Student: The target is a Rieske domain-containing protein from Thioflexithrix psekupsensis: MTQLDTDWLPLAELYQIPEQGCLFILVNDDLLLVGREGENVHCFEAKCPHLGYSLELGQVNGDSITCPFHKYRFSLKDGHCRNAICDNLTRYEVKIENQHAFVKFNR

The starting nanobody, numbered sequentially along its chain, is: QVQLQESGGGLVQAGGSLRLSCAASGGTSGILRMAWFRQAPGKAREFAAGILVYSGATDYEDSVKGRFTISRDNAKNTMYLQMNSLKPEDTAVYYCAAQVRYYGGGFGDESEYDYWGKGTQVTVSS

Here is the predicted structure of the unmutated complex.
């Protein structure tokens, strides 16, 4: 059970996290992308799983982001690739305390 | 709280070079983007050059491409702007800006930058 008692790092206040598109934020040297549906926050590594290219320059369209290299498109809600057979975005666990989002960082 | 301090401005003849520095201090670990903006007398402040801290990718306003080079020393938390082949129209106050939250916009949207320096004057004489 000690493996589950890892560092929770500050991510953002809830009001800073958009319901359309995403917020990019750097936490512990990893670039993350963050969105929400109401109080349900979604956090993914901003890295395309195909060849590891950064999504920092990806095109954000509502609830999806498109990798600029091979144009793989990922849902910002669940991280699933929508237009090809490709691995999903790496998802991070999030918790909300007092209107603040925290990300679980096991690295 | 990030604090930005520009230096390196001054008077230079056309064709000359200057190197601007922007030292970042305070809570700098979350900076995603840094940029130089410039404001000529009587004009709106405009994007000149930007750098993504995470990837190192750069972008430039067309009028400075090939003449200006932006770079960053991550160990010193300092951004540089090397300005070569300077022209009188480069005369402006140059501002350093930093962004800790990014929502997918381009470098040129001033409203997305969280922190600003006070500016340094560059004057290019003919």
């Amino acid at each position: 059970m000690t493996q589950l008692d890892t560092d929770w790092l500050p991510l953002a206040e809830l009001y800073q996290i958009p319901e359309q598109g995403c917020l990019f934020i750097l936490v512990n040297d990893d670039l993350l992308l963050v969105g929400r549906e109401g109080e349900n926050v979604h956090c993914f590594e901003a890295k395309c799983p195909h060849l590891g290219y950064s999504l920092e320059l990806g095109q954000v369209n509502g609830d999806s982001i498109t990798c600029p290299f091979h144009k793989y498109r990922f849902s910002l809600k669940d991280g699933h690739c929508r237009n090809a057979i490709c691995d999903n975005l790496t998802r991070y666990e999030v918790k909300i305390e007092n209107q603040h989002a925290f990300v679980k960082f096991n690295r | 709280q990030v604090q930005l301090q520009e230096s390196g401005g001054g008077l230079v003849q056309a064709g000359g070079s200057l190197r601007l520095s922007c030292a970042a201090s305070g809570g700098t670990s979350g900076i995603l983007r840094m940029a130089w903006f410039r404001q000529a007398p009587g004009k709106a402040r405009e994007f000149a050059a930007g750098i993504l801290v995470y990837s190192g990718a750069t972008d430039y306003e067309d009028s400075v491409k090939g003449r200006f080079t932006i770079s960053r020393d991550n160990a010193k938390n300092t951004m540089y702007l090397q300005m070569n082949s300077l022209k009188p129209e480069d005369t402006a106050v140059y501002y350093c800006a930093a962004q800790v939250r990014y929502y997918g916009g381009g470098f040129g949207d001033e409203s997305e930058y969280d922190y600003w320096g006070k500016g340094t004057q560059v004057t290019v004489s003919s």

Tutor: All structures and effects here come from comparing computed predictions, not from measurements.

Student: Does predicted binding rise after L32R+L52H?

Tutor: No, it falls. In the parent, L32 of CDR1 rests against the target's F24, I25 and L26, and L52 of CDR2 against its E56 and L57. The variant has no reliable placement. Polar side chains probably suit these largely greasy contacts poorly, though either substitution could be responsible.

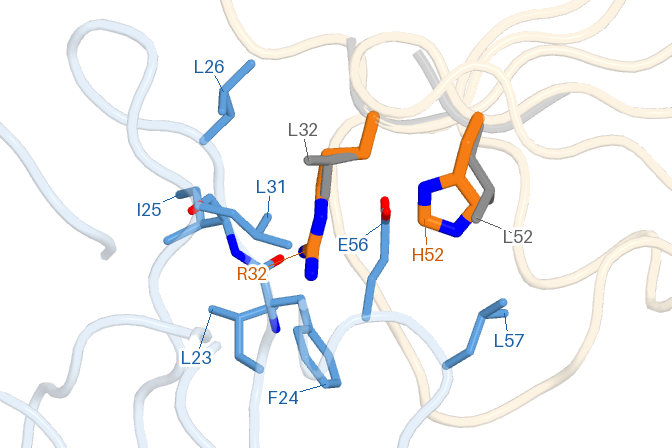
L32R+L52H laid onto the parent's pose near target F24, I25, L26 and E56, with old side chains gray, new ones orange and target residues blue. Here and below, any dashes link polar atoms that lie close in one sampled model; the discussion ignores those that don't recur across predictions.

Student: Is G30N+I31L+L32F+Y54R predicted to be deleterious to binding?

Tutor: Yes, deleterious. The binder's G30 and I31 only graze target L26, but its Y54 lies against target L26, L31 and E56. Losing that ring, or crowding position 32 with phenylalanine, may hurt. The variant's pose is too uncertain to tell.

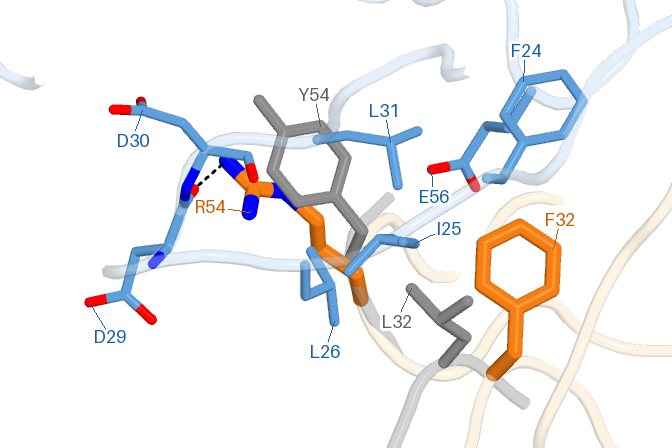
Y54R and L32F beside target F24, L26, L31 and E56.

Student: How does the model rate R101W+Y103M: better binder, worse binder, or equivalent?

Tutor: Worse binder, with no dependable pose. Both parent residues, in CDR3, touch target L23, and Y103 also meets P18 and hydrogen-bonds to the backbone of Q16. Methionine cannot reproduce a tyrosine hydroxyl's bond, a plausible cost, although the bulky tryptophan may contribute.

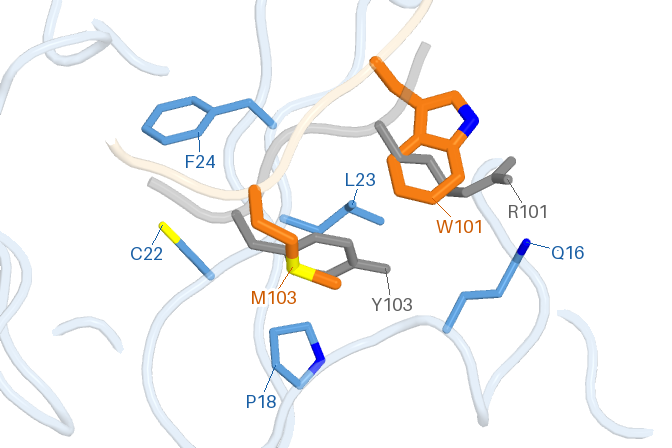
R101W and Y103M near target Q16, P18 and L23.

Student: Is Y102E expected to enhance or reduce affinity?

Tutor: It is expected to reduce it sharply. The binder's Y102 forms a backbone-to-backbone hydrogen bond with target F24, leans on F24 and E56, and hydrogen-bonds to the E56 backbone. With glutamate, no convincing complex emerges. I infer that a ring is missed here, and that a negative charge near E56 is unwelcome.

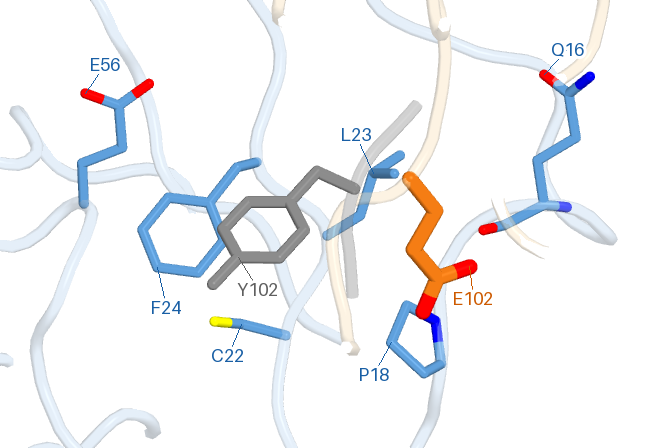
Y102E laid onto the parent's pose near target F24 and E56.

Student: Does modelled binding go up with R101I+E112Q?

Tutor: No, it goes down. The parent's R101 sits against target L23, while its E112, also in CDR3, has no consistent contact. The variant cannot be placed with confidence, so the contacts don't reveal which substitution costs anything.

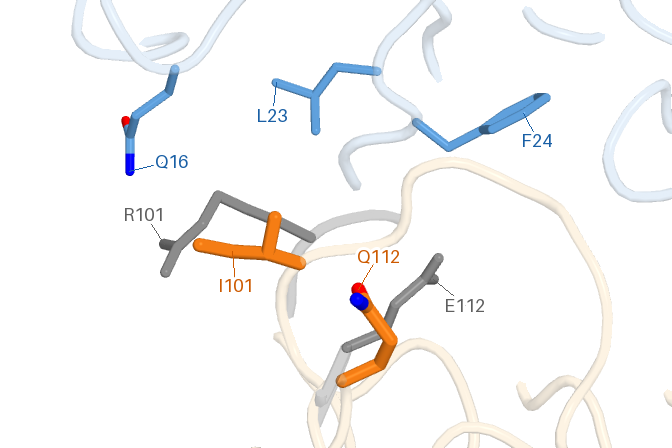
R101I and E112Q, with target Q16, L23 and F24.

Student: Is L32W+Y54D+R101T+G104F deleterious in the predictions?

Tutor: Yes, severely, and the pose becomes uncertain. Tryptophan may be too large where the binder's L32 meets target F24, I25 and L26, and aspartate swaps the Y54 ring for an acid near target E56. R101's contact with target L23 and G104's light touch on F24 are also at stake, so blame can't be assigned.

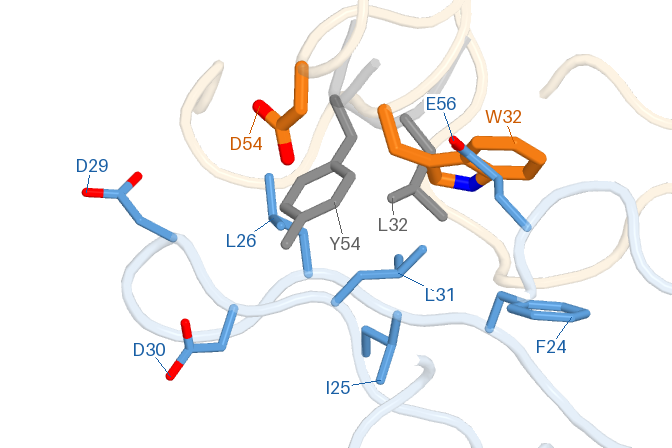
Y54D and L32W laid onto the parent's pose near target F24, L26, L31 and E56.

Student: Is S55D+R101H modelled as a better, worse or equivalent binder?

Tutor: A worse one, without a trustworthy pose. S55 in CDR2 brushes target E56, so aspartate could bring like charges together. Histidine might also fit less well than the flexible R101 against target L23.

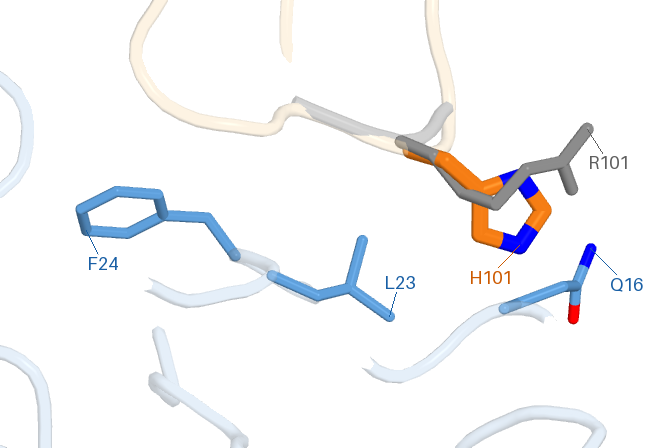
R101H near target Q16, L23 and F24.

Student: Should we expect S29A+G30V+L52V+R101T to enhance or reduce affinity?

Tutor: Expect a reduction. The binder's S29 and G30 only skim target L26. Shorter side chains at 52 and 101 may fall short of target E56, L57 and L23, but the model settles on no pose that could confirm this.

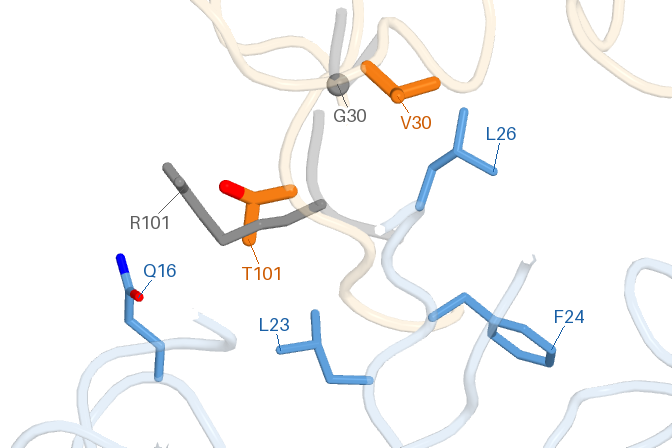
R101T and G30V laid onto the parent's pose near target L23 and L26.

Student: Does predicted binding rise after Y102F?

Tutor: No, it stays about flat, and the parent is kept. Phenylalanine retains the backbone bond and packing with target F24, while losing the hydrogen bond and packing with E56. The hydroxyl therefore looks dispensable. Together with Y102E, this suggests that the ring against F24 matters more.

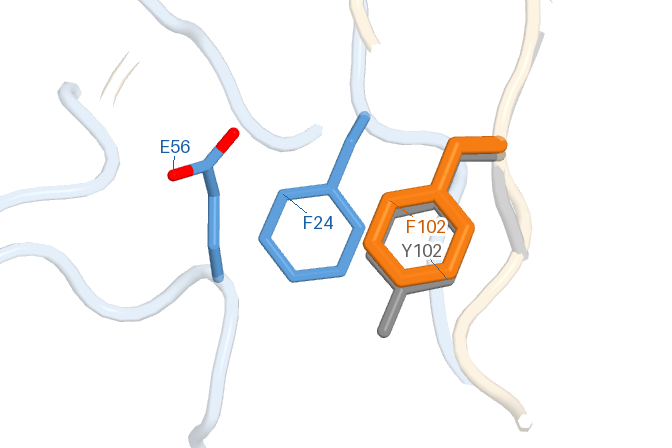
Y102F beside target F24 and E56.

Student: Is S29D+I31T+Y102N+Y103R predicted to harm binding?

Tutor: Yes, it is, and the binder's placement is unclear. The CDR1 substitutions alter only glancing contacts with target L26. The others remove the rings that meet target F24, P18 and L23, which seems the likelier cause, though nothing here isolates it.

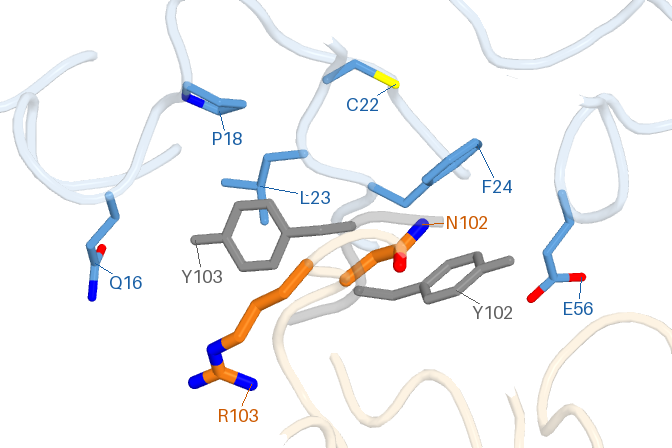
Y102N and Y103R laid onto the parent's pose near target Q16, P18, L23 and F24.

Student: Evaluate R33Q+V100H: a better, worse or equivalent predicted binder?

Tutor: Better, and it becomes the parent. Position 33 in CDR1 has no steady target contact with either side chain. In CDR3, V100 grazes target F24, and histidine extends that light touch to I25 and L26, while the binder's L52 loses its packing on target L57. These small shifts don't really explain the gain.

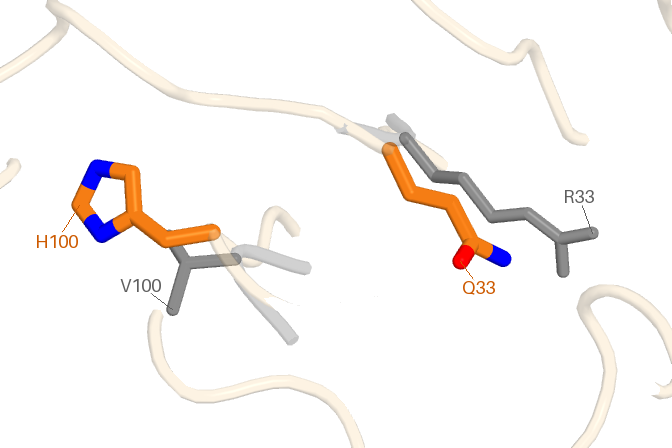
V100H and R33Q, with no target residue near enough to be drawn.

Student: Is R101I+G104P expected to be affinity-enhancing or affinity-reducing?

Tutor: Expected to be enhancing, so both are carried forward. In this parent R101 meets target Q16 and L23, and isoleucine adds I25. G104 hardly reaches target F24, whereas proline nestles against C22, F24 and V60, though the binder's Y103 slips off target P18. Extra nonpolar contact and a stiffer CDR3 may both help. R101I fared worse with E112Q in the earlier parent, so it can't take the credit alone.

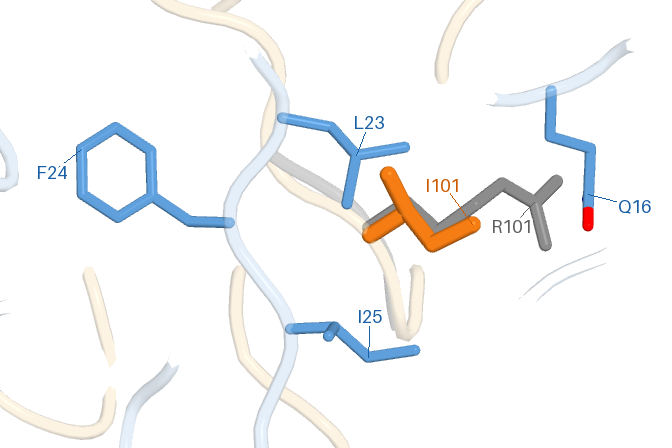
R101I beside target Q16, L23, F24 and I25.

Student: Does computed binding rise after L52A+H100T+I101R+Y102L?

Tutor: No, it falls steeply. Alanine at 52 keeps only a faint touch on target E56, arginine at 101 gives up I25, and threonine at 100 makes the same light contacts as histidine. Leucine at 102 keeps the backbone bond and packing with F24 but loses E56. Preserving that bond is evidently not enough, and the thinner packing overall may be the cause.

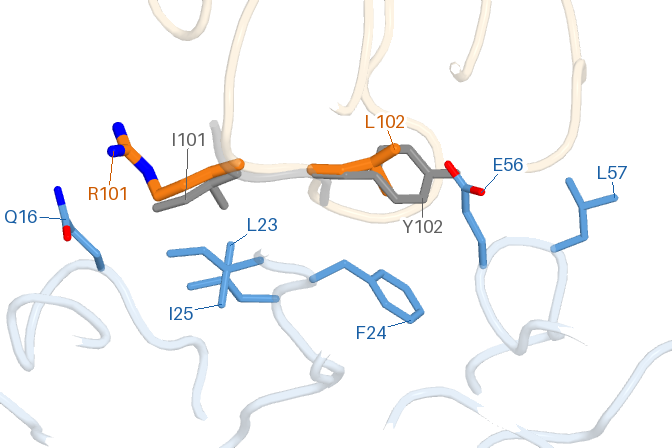
I101R and Y102L among target L23, F24, I25 and E56.

Student: Is L32I+A57I+Y102Q+Y103L modelled as deleterious?

Tutor: Yes, strongly, leaving no credible pose. The parent's L32 meets target F24, I25 and L31, and its A57 in CDR2 meets target L57, so β-branched isoleucines might fit awkwardly. Both CDR3 tyrosines also go, including the one bonded to target Q16. As before, a variant lacking a ring at 102 does poorly.

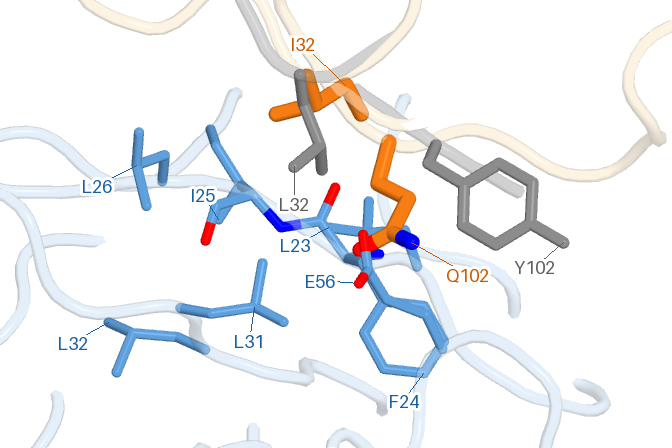
Y102Q and L32I laid onto the parent's pose near target F24, I25, L31 and E56.

Student: Is Q99G predicted to be a better binder, a worse one, or equivalent?

Tutor: A better binder, and it is the new parent. Neither glutamine nor glycine at this CDR3 position makes lasting contact with the target, so contacts don't account for it. Glycine might let the loop settle more comfortably, but that is a guess.

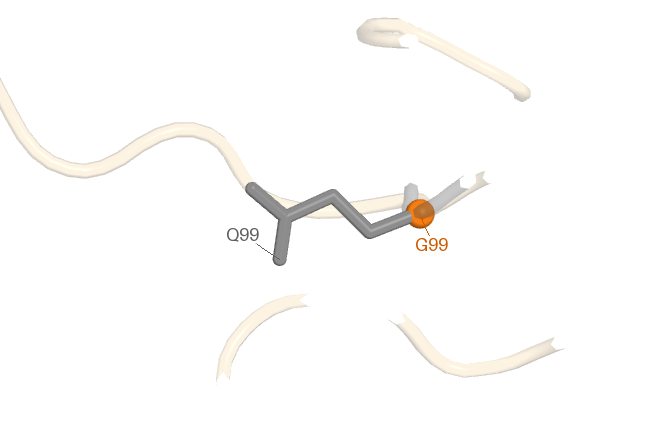
Q99G, with no target residue within drawing range.

Student: Is A57G expected to strengthen or weaken binding?

Tutor: Expected to do neither, so the parent stays. Without its methyl group, binder position 57 only skims target L57, while the nearby S55 now packs against target E56. The two changes may offset each other.

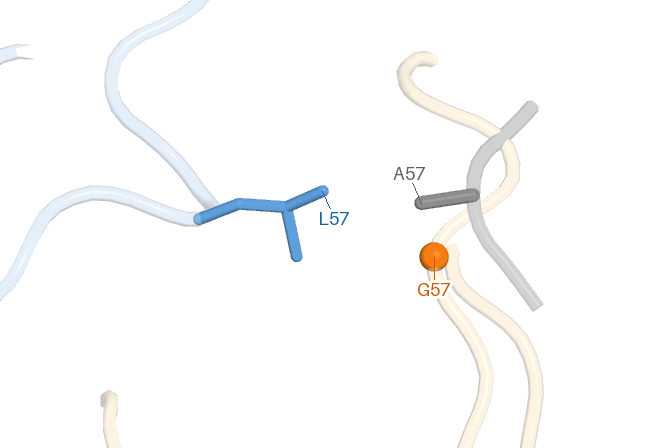
A57G next to target L57.

Student: Does predicted binding increase with I31L+L32M+A57G+F107L?

Tutor: Yes, it increases, and all four are kept. Methionine at 32 holds leucine's contacts with target F24, I25 and L31 and adds L26 and E56. Binder position 31 still grazes target L26, position 57 loosens on target L57, and 107 in CDR3 has no steady contact either way. Since A57G alone was neutral, the reach of a flexible, nonpolar methionine is an attractive explanation, but it is never tested alone.

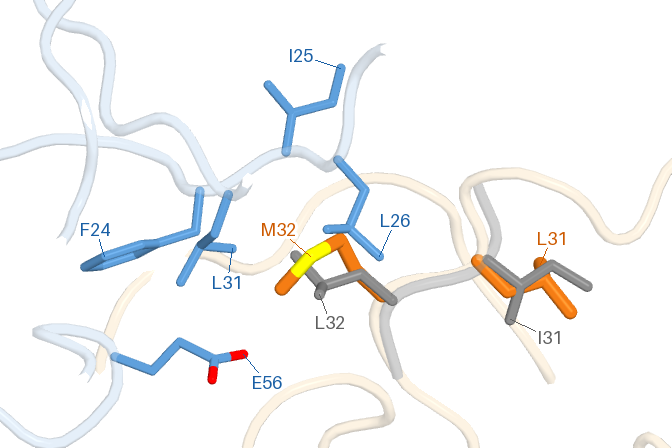
L32M and I31L near target F24, I25, L26, L31 and E56.

Student: Is G30D+L31G deleterious to predicted binding?

Tutor: Yes, very much so. Both binder positions lightly touch target L26 in the parent. Now D30 presses on L26, G31 brushes target F24, L26 and L31, and the pose shifts. The binder's H100 gains target L23 and its I101 gains packing and a backbone bond with F24, but M32 loses F24, I25 and L26. The new contacts apparently don't make up for pulling M32 off that hydrophobic stretch.

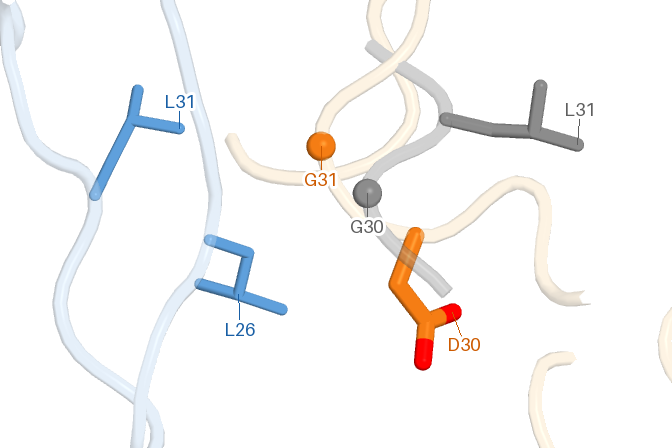
G30D and L31G near target L26 and L31, with the old binder laid onto the new pose.

Student: Which design comes out best overall?

Tutor: The one carrying I31L+L32M+R33Q+A57G+Q99G+V100H+R101I+G104P+F107L. It is predicted to bind far better than the start, with a confidently modelled interface: QVQLQESGGGLVQAGGSLRLSCAASGGTSGLMQMAWFRQAPGKAREFAAGILVYSGGTDYEDSVKGRFTISRDNAKNTMYLQMNSLKPEDTAVYYCAAGHIYYPGGLGDESEYDYWGKGTQVTVSS

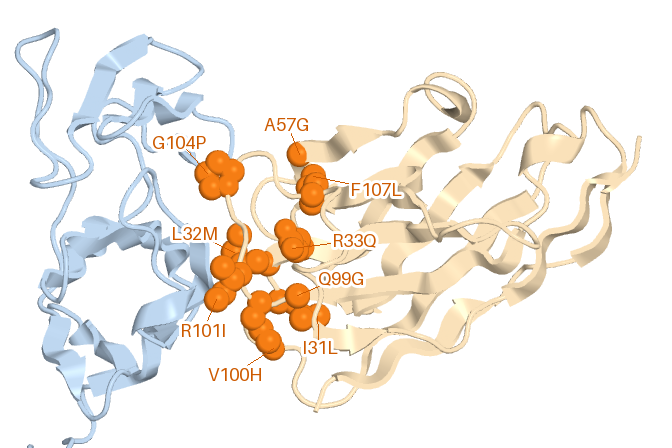
The whole final complex, with the target pale blue, the binder pale orange and side chains that differ from the start as orange spheres.

Student: What does this target want from a binder?

Tutor: The predictions favor nonpolar coverage of the target strand from L23 to L26, anchored by CDR3. Binder position 102 pairs its backbone with target F24 and does best with an aromatic ring, either tyrosine or phenylalanine. Y103 hydrogen-bonds to the target's Q16 backbone and covers P18 and L23. On either side, the favored combination is I101 against target Q16 and L23, with P104 against C22, F24 and V60.

In CDR1, a flexible hydrophobic side chain at 32, methionine in the best design, spans target F24, I25, L26, L31 and E56. In CDR2, L52, Y54 and S55 gather around target E56, with S55 hydrogen-bonding to it and Y54 also covering target L26, L31 and S54. Away from the contacts, glycine is favored at 99.

The predictions argue most directly against glutamate at 102. They also disfavor variants that remove the rings at 54, 102 or 103, put arginine or an aromatic at 32, shrink L52, add acids near target E56, or dislodge M32 by remodelling CDR1. Those substitutions mostly come in groups, so each warning is tentative.